# Designing a minibinder for 3-hydroxyacyl-[acyl-carrier-protein] dehydratase

The starting design is a 91-residue minibinder that rests its first and fourth helices on a plant 3-hydroxyacyl-[acyl-carrier-protein] dehydratase.

Target sequence: MFVCSFRFPFLLVDRVIEYNPGVSAVAIKNVTINDNFFPGHFPERPIMPGVLMVEAMAQVGGLVMLQPEVGGNKASFFFAGIDKVRFRKPVIAGDTLVMRMTLVKLQKRFGIAKMEGKAYVGTDVVCEGEFLMAMGQES

Starting sequence: SMIMRFMGFLSLPRAAVEGYPEGSENWRELKKVYDKMVKEFEKFLETGKIDFERMKRILREAAERTNPEAAFVLGFMLGKAEEMEEAAKRQ

This is the structural model for those sequences.
């Protein structure tokens, strides 16, 4: 069996609906049958994999940490981990996933940001966790 | 740093394993691969070098031998390993 795995996934955020740089962001992903989380397969239960939820939330977190470039100064943060993760309810095709990422602590000396993440379908929390984002240096 | 990138990489399969009932098929398949990736991280800490070809081979072979749900997670991990390899080339 061939697994088409090389480019999973690029962008998982459909729309940003609230954006407070350096503070928080809220974004959505419409989970559709066309997302085809199981290529070449017709699953009886098209459940969104938890790792995709974490990746989508991390992308939202990256938006919170996005810094404007000023005179060659730039900071880019990357996903460095998740702790206390809970997947509380399955997310299925037809759901709208709402993701809130909030900066909790920024340790500027070490280039480390701790964020709280929660994802919702309707009023239900479906995923939550503590995200660690780290500053990358490129020259 | 590559240490931070590798730690982030490891946190994803760790989270995925915890999302399945202990002892379930998906738990067992993902746990085996997670443990192998932890050993690769330990080698990295000891030697300063990451064997990306070995990591990718482990992930690819595991994905090819398992059920479609676990295979998707392992393919996702393979993509993350490729991203980490690209980051290493830029440093």
């Amino acid at each position: 069996m061939f697994v088409c795995s090389f480019r999973f996934p690029f962008l998982l955020v459909d729309r940003v609906i609230e954006y407070n740089p350096g503070v928080s962001a809220v974004a959505i992903k419409n989970v559709t049958i066309n997302d085809n989380f199981f290529p070449g397969h017709f699953p009886e239960r098209p459940i969104m994999p938890g790792v995709l939820m974490v990746e989508a939330m991390a992308q939202v977190g990256g938006l919170v940490m996005l810094q404007p470039e000023v005179g060659g100064n730039k900071a880019s943060f990357f996903f460095a981990g998740i702790d206390k993760v809970r997947f509380r309810k399955p997310v299925i095709a037809g759901d709208t996933l709402v993701m809130r990422m909030t900066l909790v602590k920024l340790q500027k000396r070490f280039g480390i940001a701790k964020m709280e993440g929660k994802a919702y379908v309707g009023t239900d929390v479906v995923c939550e966790g503590e995200f660690l984002m780290a500053m990358g240096q490129e020259s | 740093s590559m240490i931070m990138r590798f730690m982030g990489f490891l946190s994803l399969p760790r989270a995925a394993v915890e999302g399945y009932p202990e002892g379930s098929e998906n738990w067992r398949e993902l746990k085996k691969v997670y443990d192998k990736m932890v050993k690769e991280f330990e080698k990295f800490l000891e030697t300063g070098k990451i064997d990306f070809e070995r990591m990718k081979r482990i992930l690819r072979e595991a994905a090819e031998r398992t059920n479609p749900e676990a295979a998707f997670v392992l393919g996702f991990m393979l993509g993350k390993a490729e991203e980490m390899e690209e980051a290493a080339k830029r440093q």

Binder helix 1 lies along the target strand spanning Phe78 to Asp83, while helix 4 meets target Val51, Leu52, Glu55 and nearby loops. Every structure and binding effect here is predicted by computer, not measured. All edits are to the binder, and each candidate is made from and compared with the reference, the best design so far.

## E18K and G19S

Q: Binder Glu18 grazes target Val85, and Gly19 grazes target Phe87. What do E18K and G19S do?

A: The pair is expected to enhance affinity and becomes the reference. Lys18 packs against Val85, while Ser19 and binder Ala15 meet Phe87. Fuller coverage of these hydrophobic residues probably helps.

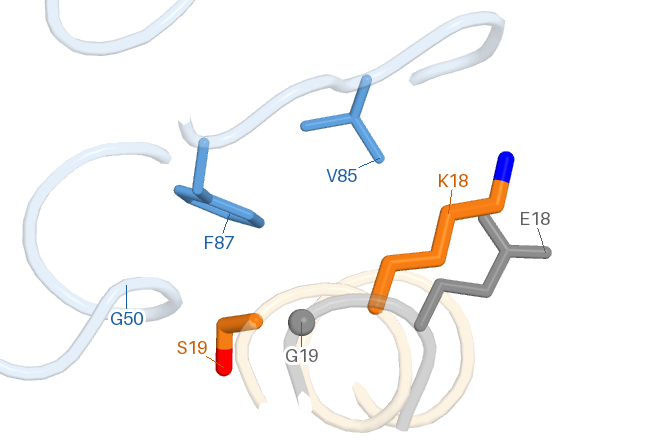
E18K and G19S near Val85 and Phe87, with old side chains gray, new ones orange and target residues blue. Dashes in these pictures mark polar contacts in a single prediction; the text counts only contacts that most of the models share.

## R5Y and E83A

Q: Binder Arg5 rests on target Phe78, and binder Glu83 has no stable contact. How do R5Y and E83A fare?

A: They are expected to reduce affinity sharply, and no reliable placement emerges. Arginine's positive charge may suit the aromatic ring, though neither edit is isolated.

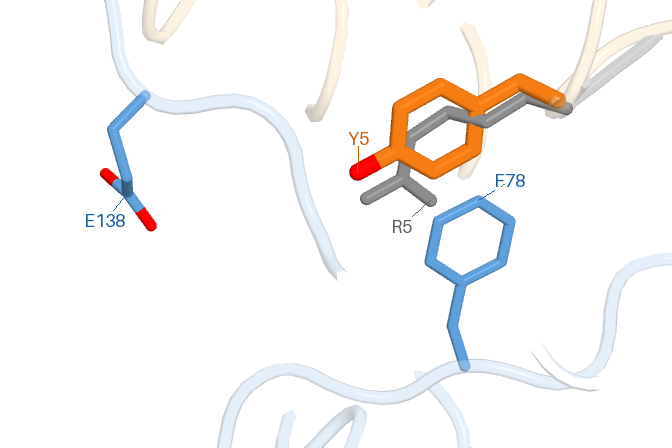
R5Y beside target Phe78 and Glu138.

## V73Y and F76N

Q: Binder Val73 touches target Val51, and Phe76 touches target Phe8, Val51, Leu52 and Glu55. What follows from V73Y and F76N?

A: The candidate is expected to reduce affinity greatly, and its position becomes uncertain. Tyrosine may crowd the patch, and polar asparagine probably covers it poorly.

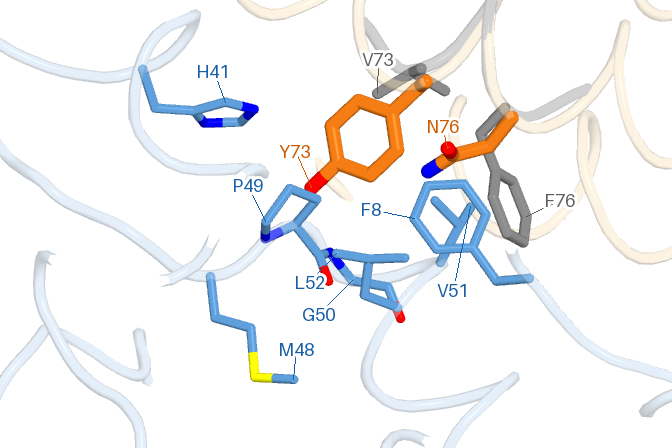
V73Y and F76N, overlaid on the earlier pose, near target Phe8, Pro49, Val51 and Leu52.

## F72M, F76M and R90V

Q: Binder Phe72 contacts target Phe37, Pro49 and Leu52, Phe76 covers the adjoining patch, and Arg90 brushes target Glu138. What about F72M, F76M and R90V?

A: Together they are expected to reduce affinity, with no dependable pose. Methionine is hydrophobic but may fill this surface less well than a flat ring.

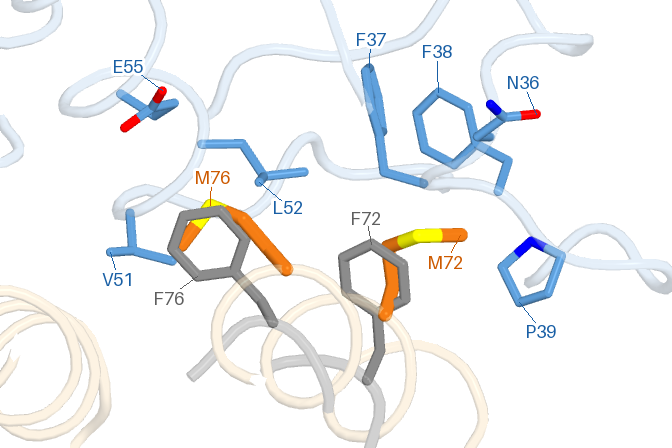
F72M and F76M near target Phe37, Val51, Leu52 and Glu55.

## M4I and M7K

Q: Binder Met4 lies against target Phe78 and Ala134, while Met7 skims target Ala80. How do M4I and M7K compare?

A: These edits are expected to enhance affinity and are kept. Ile4 retains Phe78, and Lys7 still only skims Ala80. Binder Ser11 adds packing on target Ile82, and binder Leu78 and Glu82 reach target Ser5. The helices may sit better, but neither edit can claim the credit.

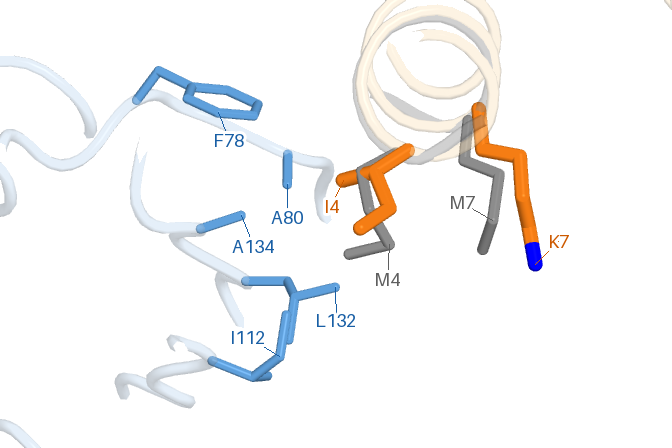
M4I and M7K near target Phe78, Ala80 and Ala134.

## R5D

Q: Binder Arg5 still leans on target Phe78. What does R5D do alone?

A: This single edit is expected to reduce affinity severely, leaving no credible pose. Short, negative aspartate probably cannot replace a long, positive side chain against the ring.

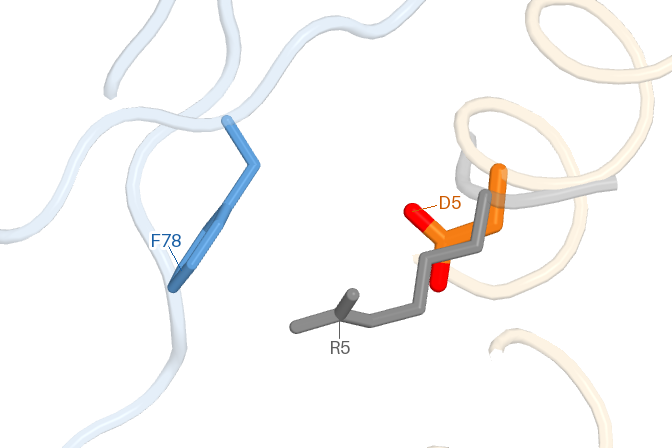
R5D beside target Phe78.

## L78F and E82P

Q: Binder Leu78 packs against target Ser5, and binder Glu82 hydrogen-bonds to it. What comes of L78F and E82P?

A: They are expected to reduce affinity steeply, and the binder cannot be placed with confidence. Proline may disrupt helix 4, or the larger ring may fit badly.

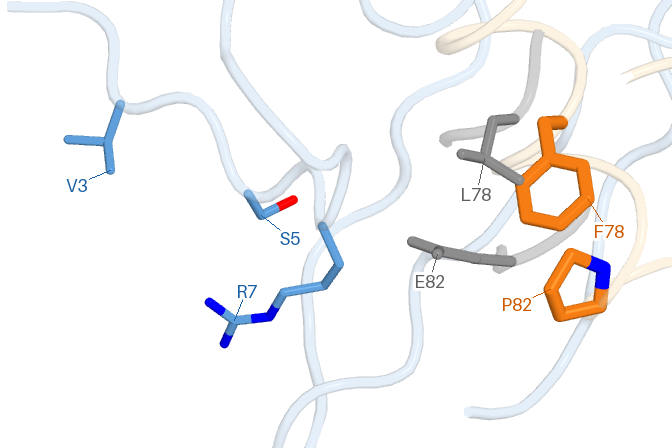
L78F and E82P near target Val3, Ser5 and Arg7.

## G75R

Q: Binder Gly75 lightly touches target Cys4, Ser5 and Phe6. What is the effect of G75R?

A: It is expected to enhance affinity and joins the reference. Arg75 finds no lasting partner, and packing on target Val3, Ser5 and Phe6 disappears. The contacts do not explain the gain, though arginine generally favors a helix more than glycine does.

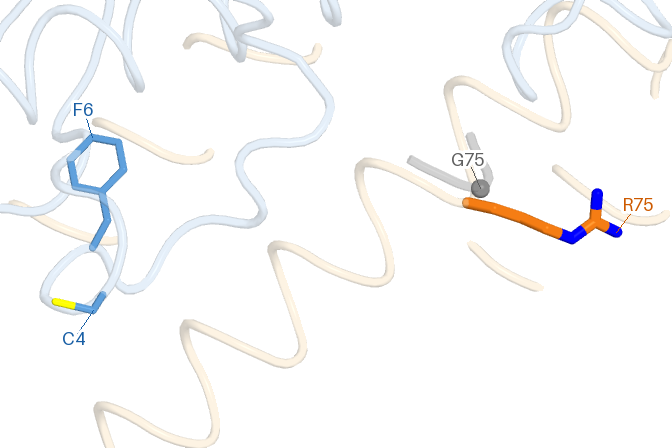
G75R near target Cys4 and Phe6.

## S11N and A15L

Q: Binder Ser11 touches target Gly81 and hydrogen-bonds to the Ile82 backbone, while Ala15 meets target Phe87. How do S11N and A15L fare?

A: The combination is expected to reduce affinity. Asn11 keeps the hydrogen bond, and Leu15 adds target Val51, Val54 and Ile82. However, binder Arg14 loses its salt bridge to target Asp83, and Lys18 leaves target Val85. The added bulk may push helix 1 off these partners.

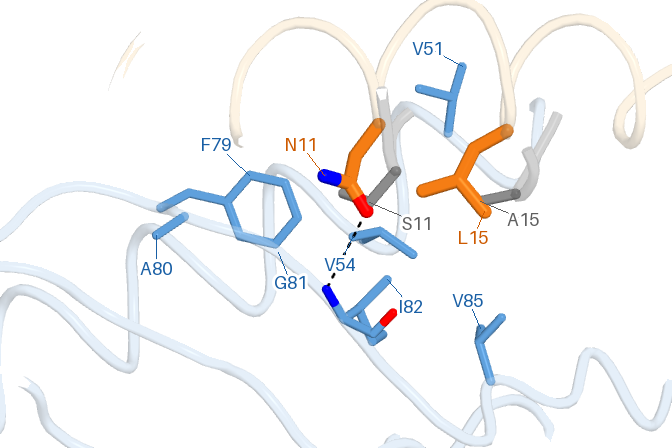
S11N and A15L near target Val51, Val54, Gly81 and Ile82.

## V38E, R57K and A87V

Q: Binder Val38, Arg57 and Ala87 make no consistent target contact. What do V38E, R57K and A87V do?

A: Affinity is expected to stay about the same, so the reference stands. The replacements also make no steady contact, which likely explains the tolerance.

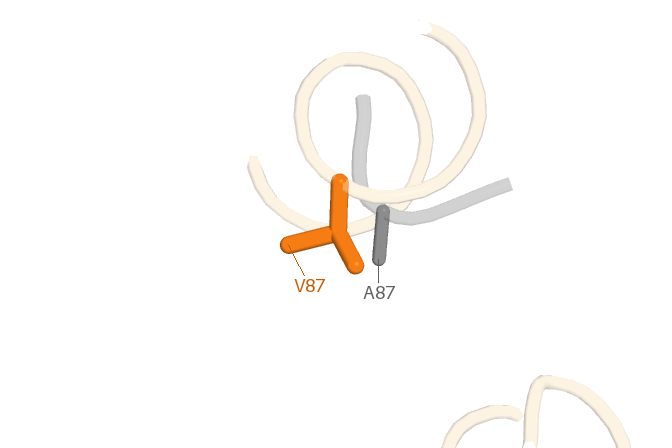
A87V, with no target residue close enough to draw.

## R5P and S11E

Q: Binder Arg5 contacts target Phe78, and Ser11 contacts target Gly81 and the Ile82 backbone. What happens with R5P and S11E?

A: The two are expected to reduce affinity drastically. Pro5 and binder Ile4 both lose Phe78, Glu11 lacks the backbone hydrogen bond, and the salt bridge to target Asp83 goes. Proline may distort the helix, and glutamate may repel Asp83.

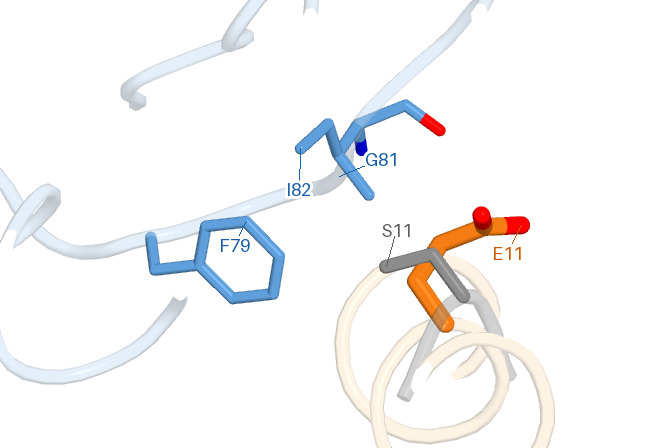
S11E near target Phe79, Gly81 and Ile82.

## I3P, R65K and M77F

Q: Binder Ile3, Arg65 and Met77 have no stable target partners. What follows from I3P, R65K and M77F?

A: This set is expected to enhance affinity and becomes the reference. Of the new residues, only Phe77 makes steady contact, with target Val51. Binder Ala16 also reaches Val51, Val73 replaces Phe72 on target Pro49, and Phe72 gains target Asn36. Better burial of Val51 is a plausible cause, although M77F is not tested alone.

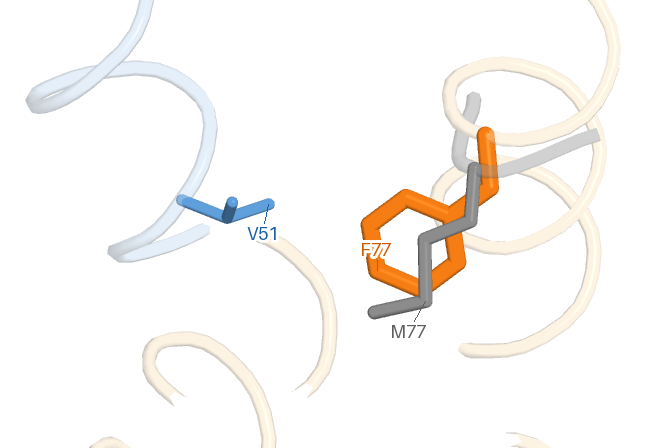
M77F beside target Val51.

## R5V and F77Y

Q: Binder Arg5 rests on target Phe78, and binder Phe77 on target Val51. How do R5V and F77Y compare?

A: They are expected to reduce affinity substantially. The binder shifts, and although Tyr77 keeps Val51, neither Val5 nor Ile4 holds Phe78. Valine may be too short, or tyrosine's hydroxyl may be awkward to bury.

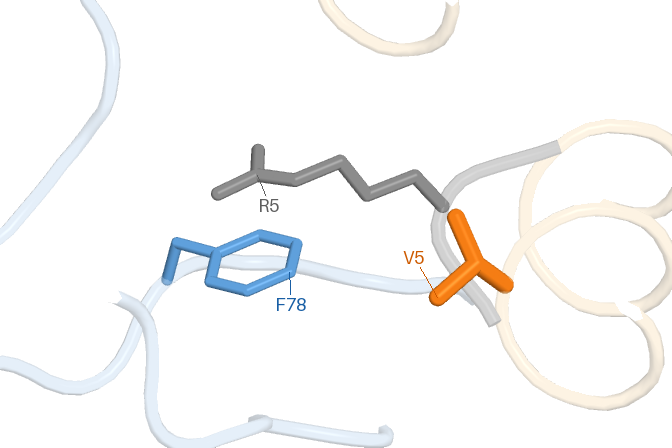
R5V beside target Phe78.

## E82S

Q: Binder Glu82 now has no persistent target contact. What does E82S do?

A: It is expected to leave affinity essentially unchanged and is not kept. Ser82 has no steady partner either, suggesting that glutamate is dispensable here.

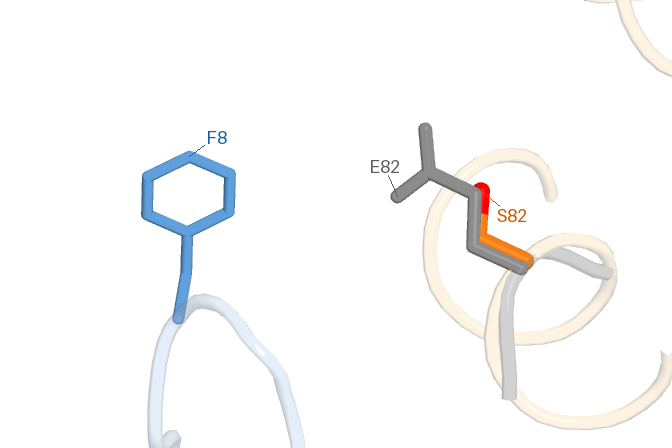
E82S near target Phe8.

## E69D and K80Q

Q: Binder Glu69 brushes target Pro49, while Lys80 packs against target Pro9 and forms a salt bridge with target Glu55. What about E69D and K80Q?

A: The candidate is expected to reduce affinity markedly. The pose moves, Asp69 merely grazes target Pro39, and Gln80 holds neither of lysine's partners. The lost charge pair is the likelier cause, though the edits come together.

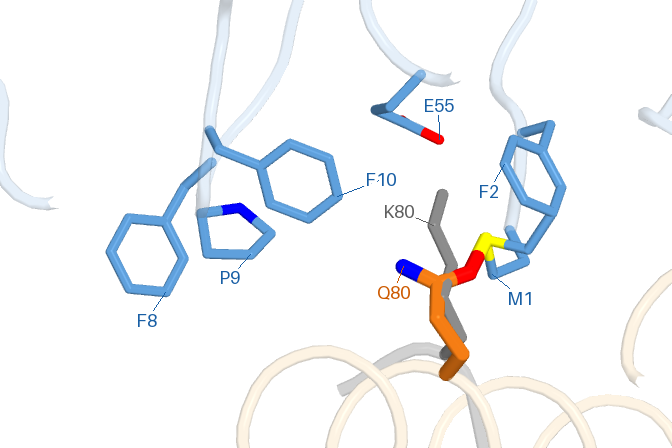
K80Q near target Phe8, Pro9 and Glu55.

## V38E, K39E and R54K

Q: Binder Val38, Lys39 and Arg54 lack steady target contacts. What comes of V38E, K39E and R54K?

A: Little change in affinity is expected, and the reference stays. The new residues remain off the interface, probably too distant for their charges to matter.

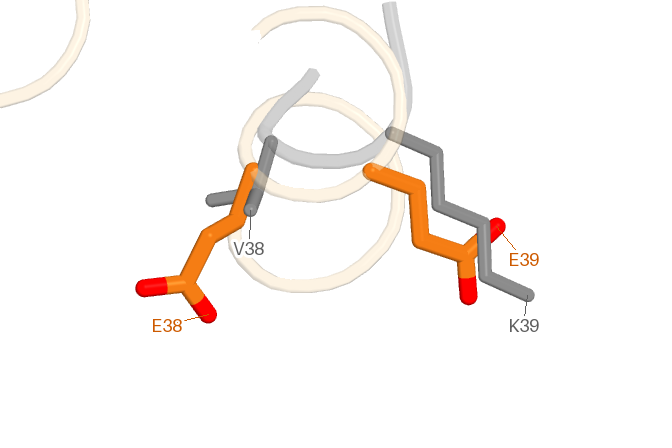
V38E and K39E, with no target residue close enough to draw.

## G8Y

Q: Binder Gly8 lightly touches target Phe79, Ala80 and Gly81. What is the effect of G8Y?

A: It is expected to reduce affinity by a wide margin. Tyr8 packs against target Ala80 and Leu132, but the binder moves, and its Ala16 and Phe77 lose target Val51. Glycine probably allows a close approach that the ring blocks.

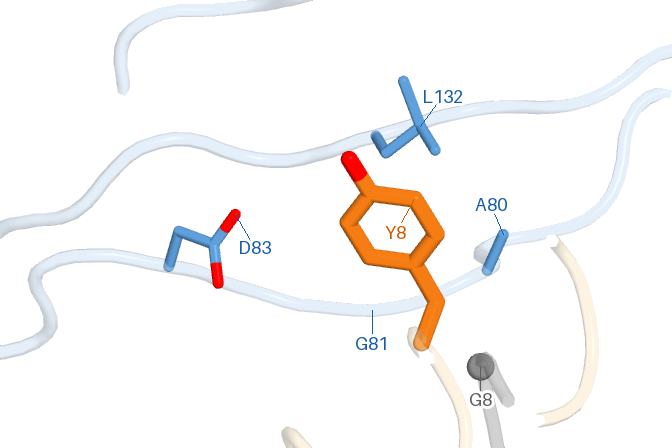
G8Y near target Ala80, Gly81, Asp83 and Leu132.

## The final design

The best design overall carries I3P, M4I, M7K, E18K, G19S, R65K, G75R and M77F. It is expected to enhance affinity greatly over the start, and its interface is predicted with confidence.

Final sequence: SMPIRFKGFLSLPRAAVKSYPEGSENWRELKKVYDKMVKEFEKFLETGKIDFERMKRILREAAEKTNPEAAFVLRFFLGKAEEMEEAAKRQ

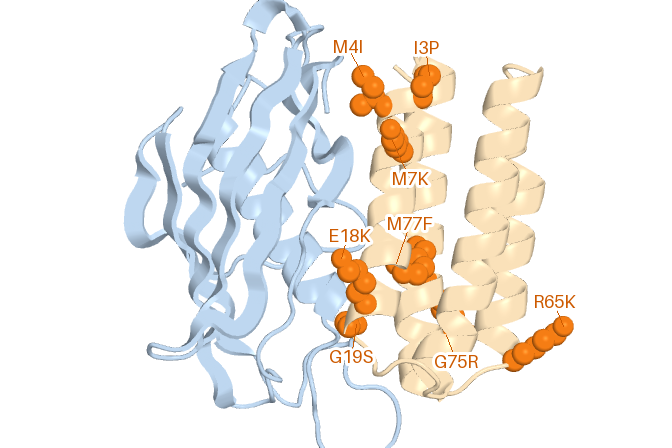
The final complex, with the target pale blue, the binder pale orange and side chains that differ from the start as orange spheres.

## What this target wants

On binder helix 1, the predictions favor Ile4 and a long, positive Arg5 against target Phe78. They favor little bulk along the strand, with glycine at 8 and a small hydrogen-bonding serine at 11. Binder Arg14 pairs with target Asp83, while Lys18 and Ser19 cover target Val85 and Phe87.

On helix 4, they favor phenylalanines at 72, 76 and 77 and a compact Val73 over the hydrophobic surface around target Phe37, Val51 and Leu52. Positive Lys80 complements target Glu55, and arginine is preferred to glycine at 75.

The predictions argue against replacing Arg5, crowding the strand, giving up the rings at 72 and 76, or breaking either salt bridge, though much of this evidence comes from combined edits. Added contacts that displace existing ones can lower predicted affinity.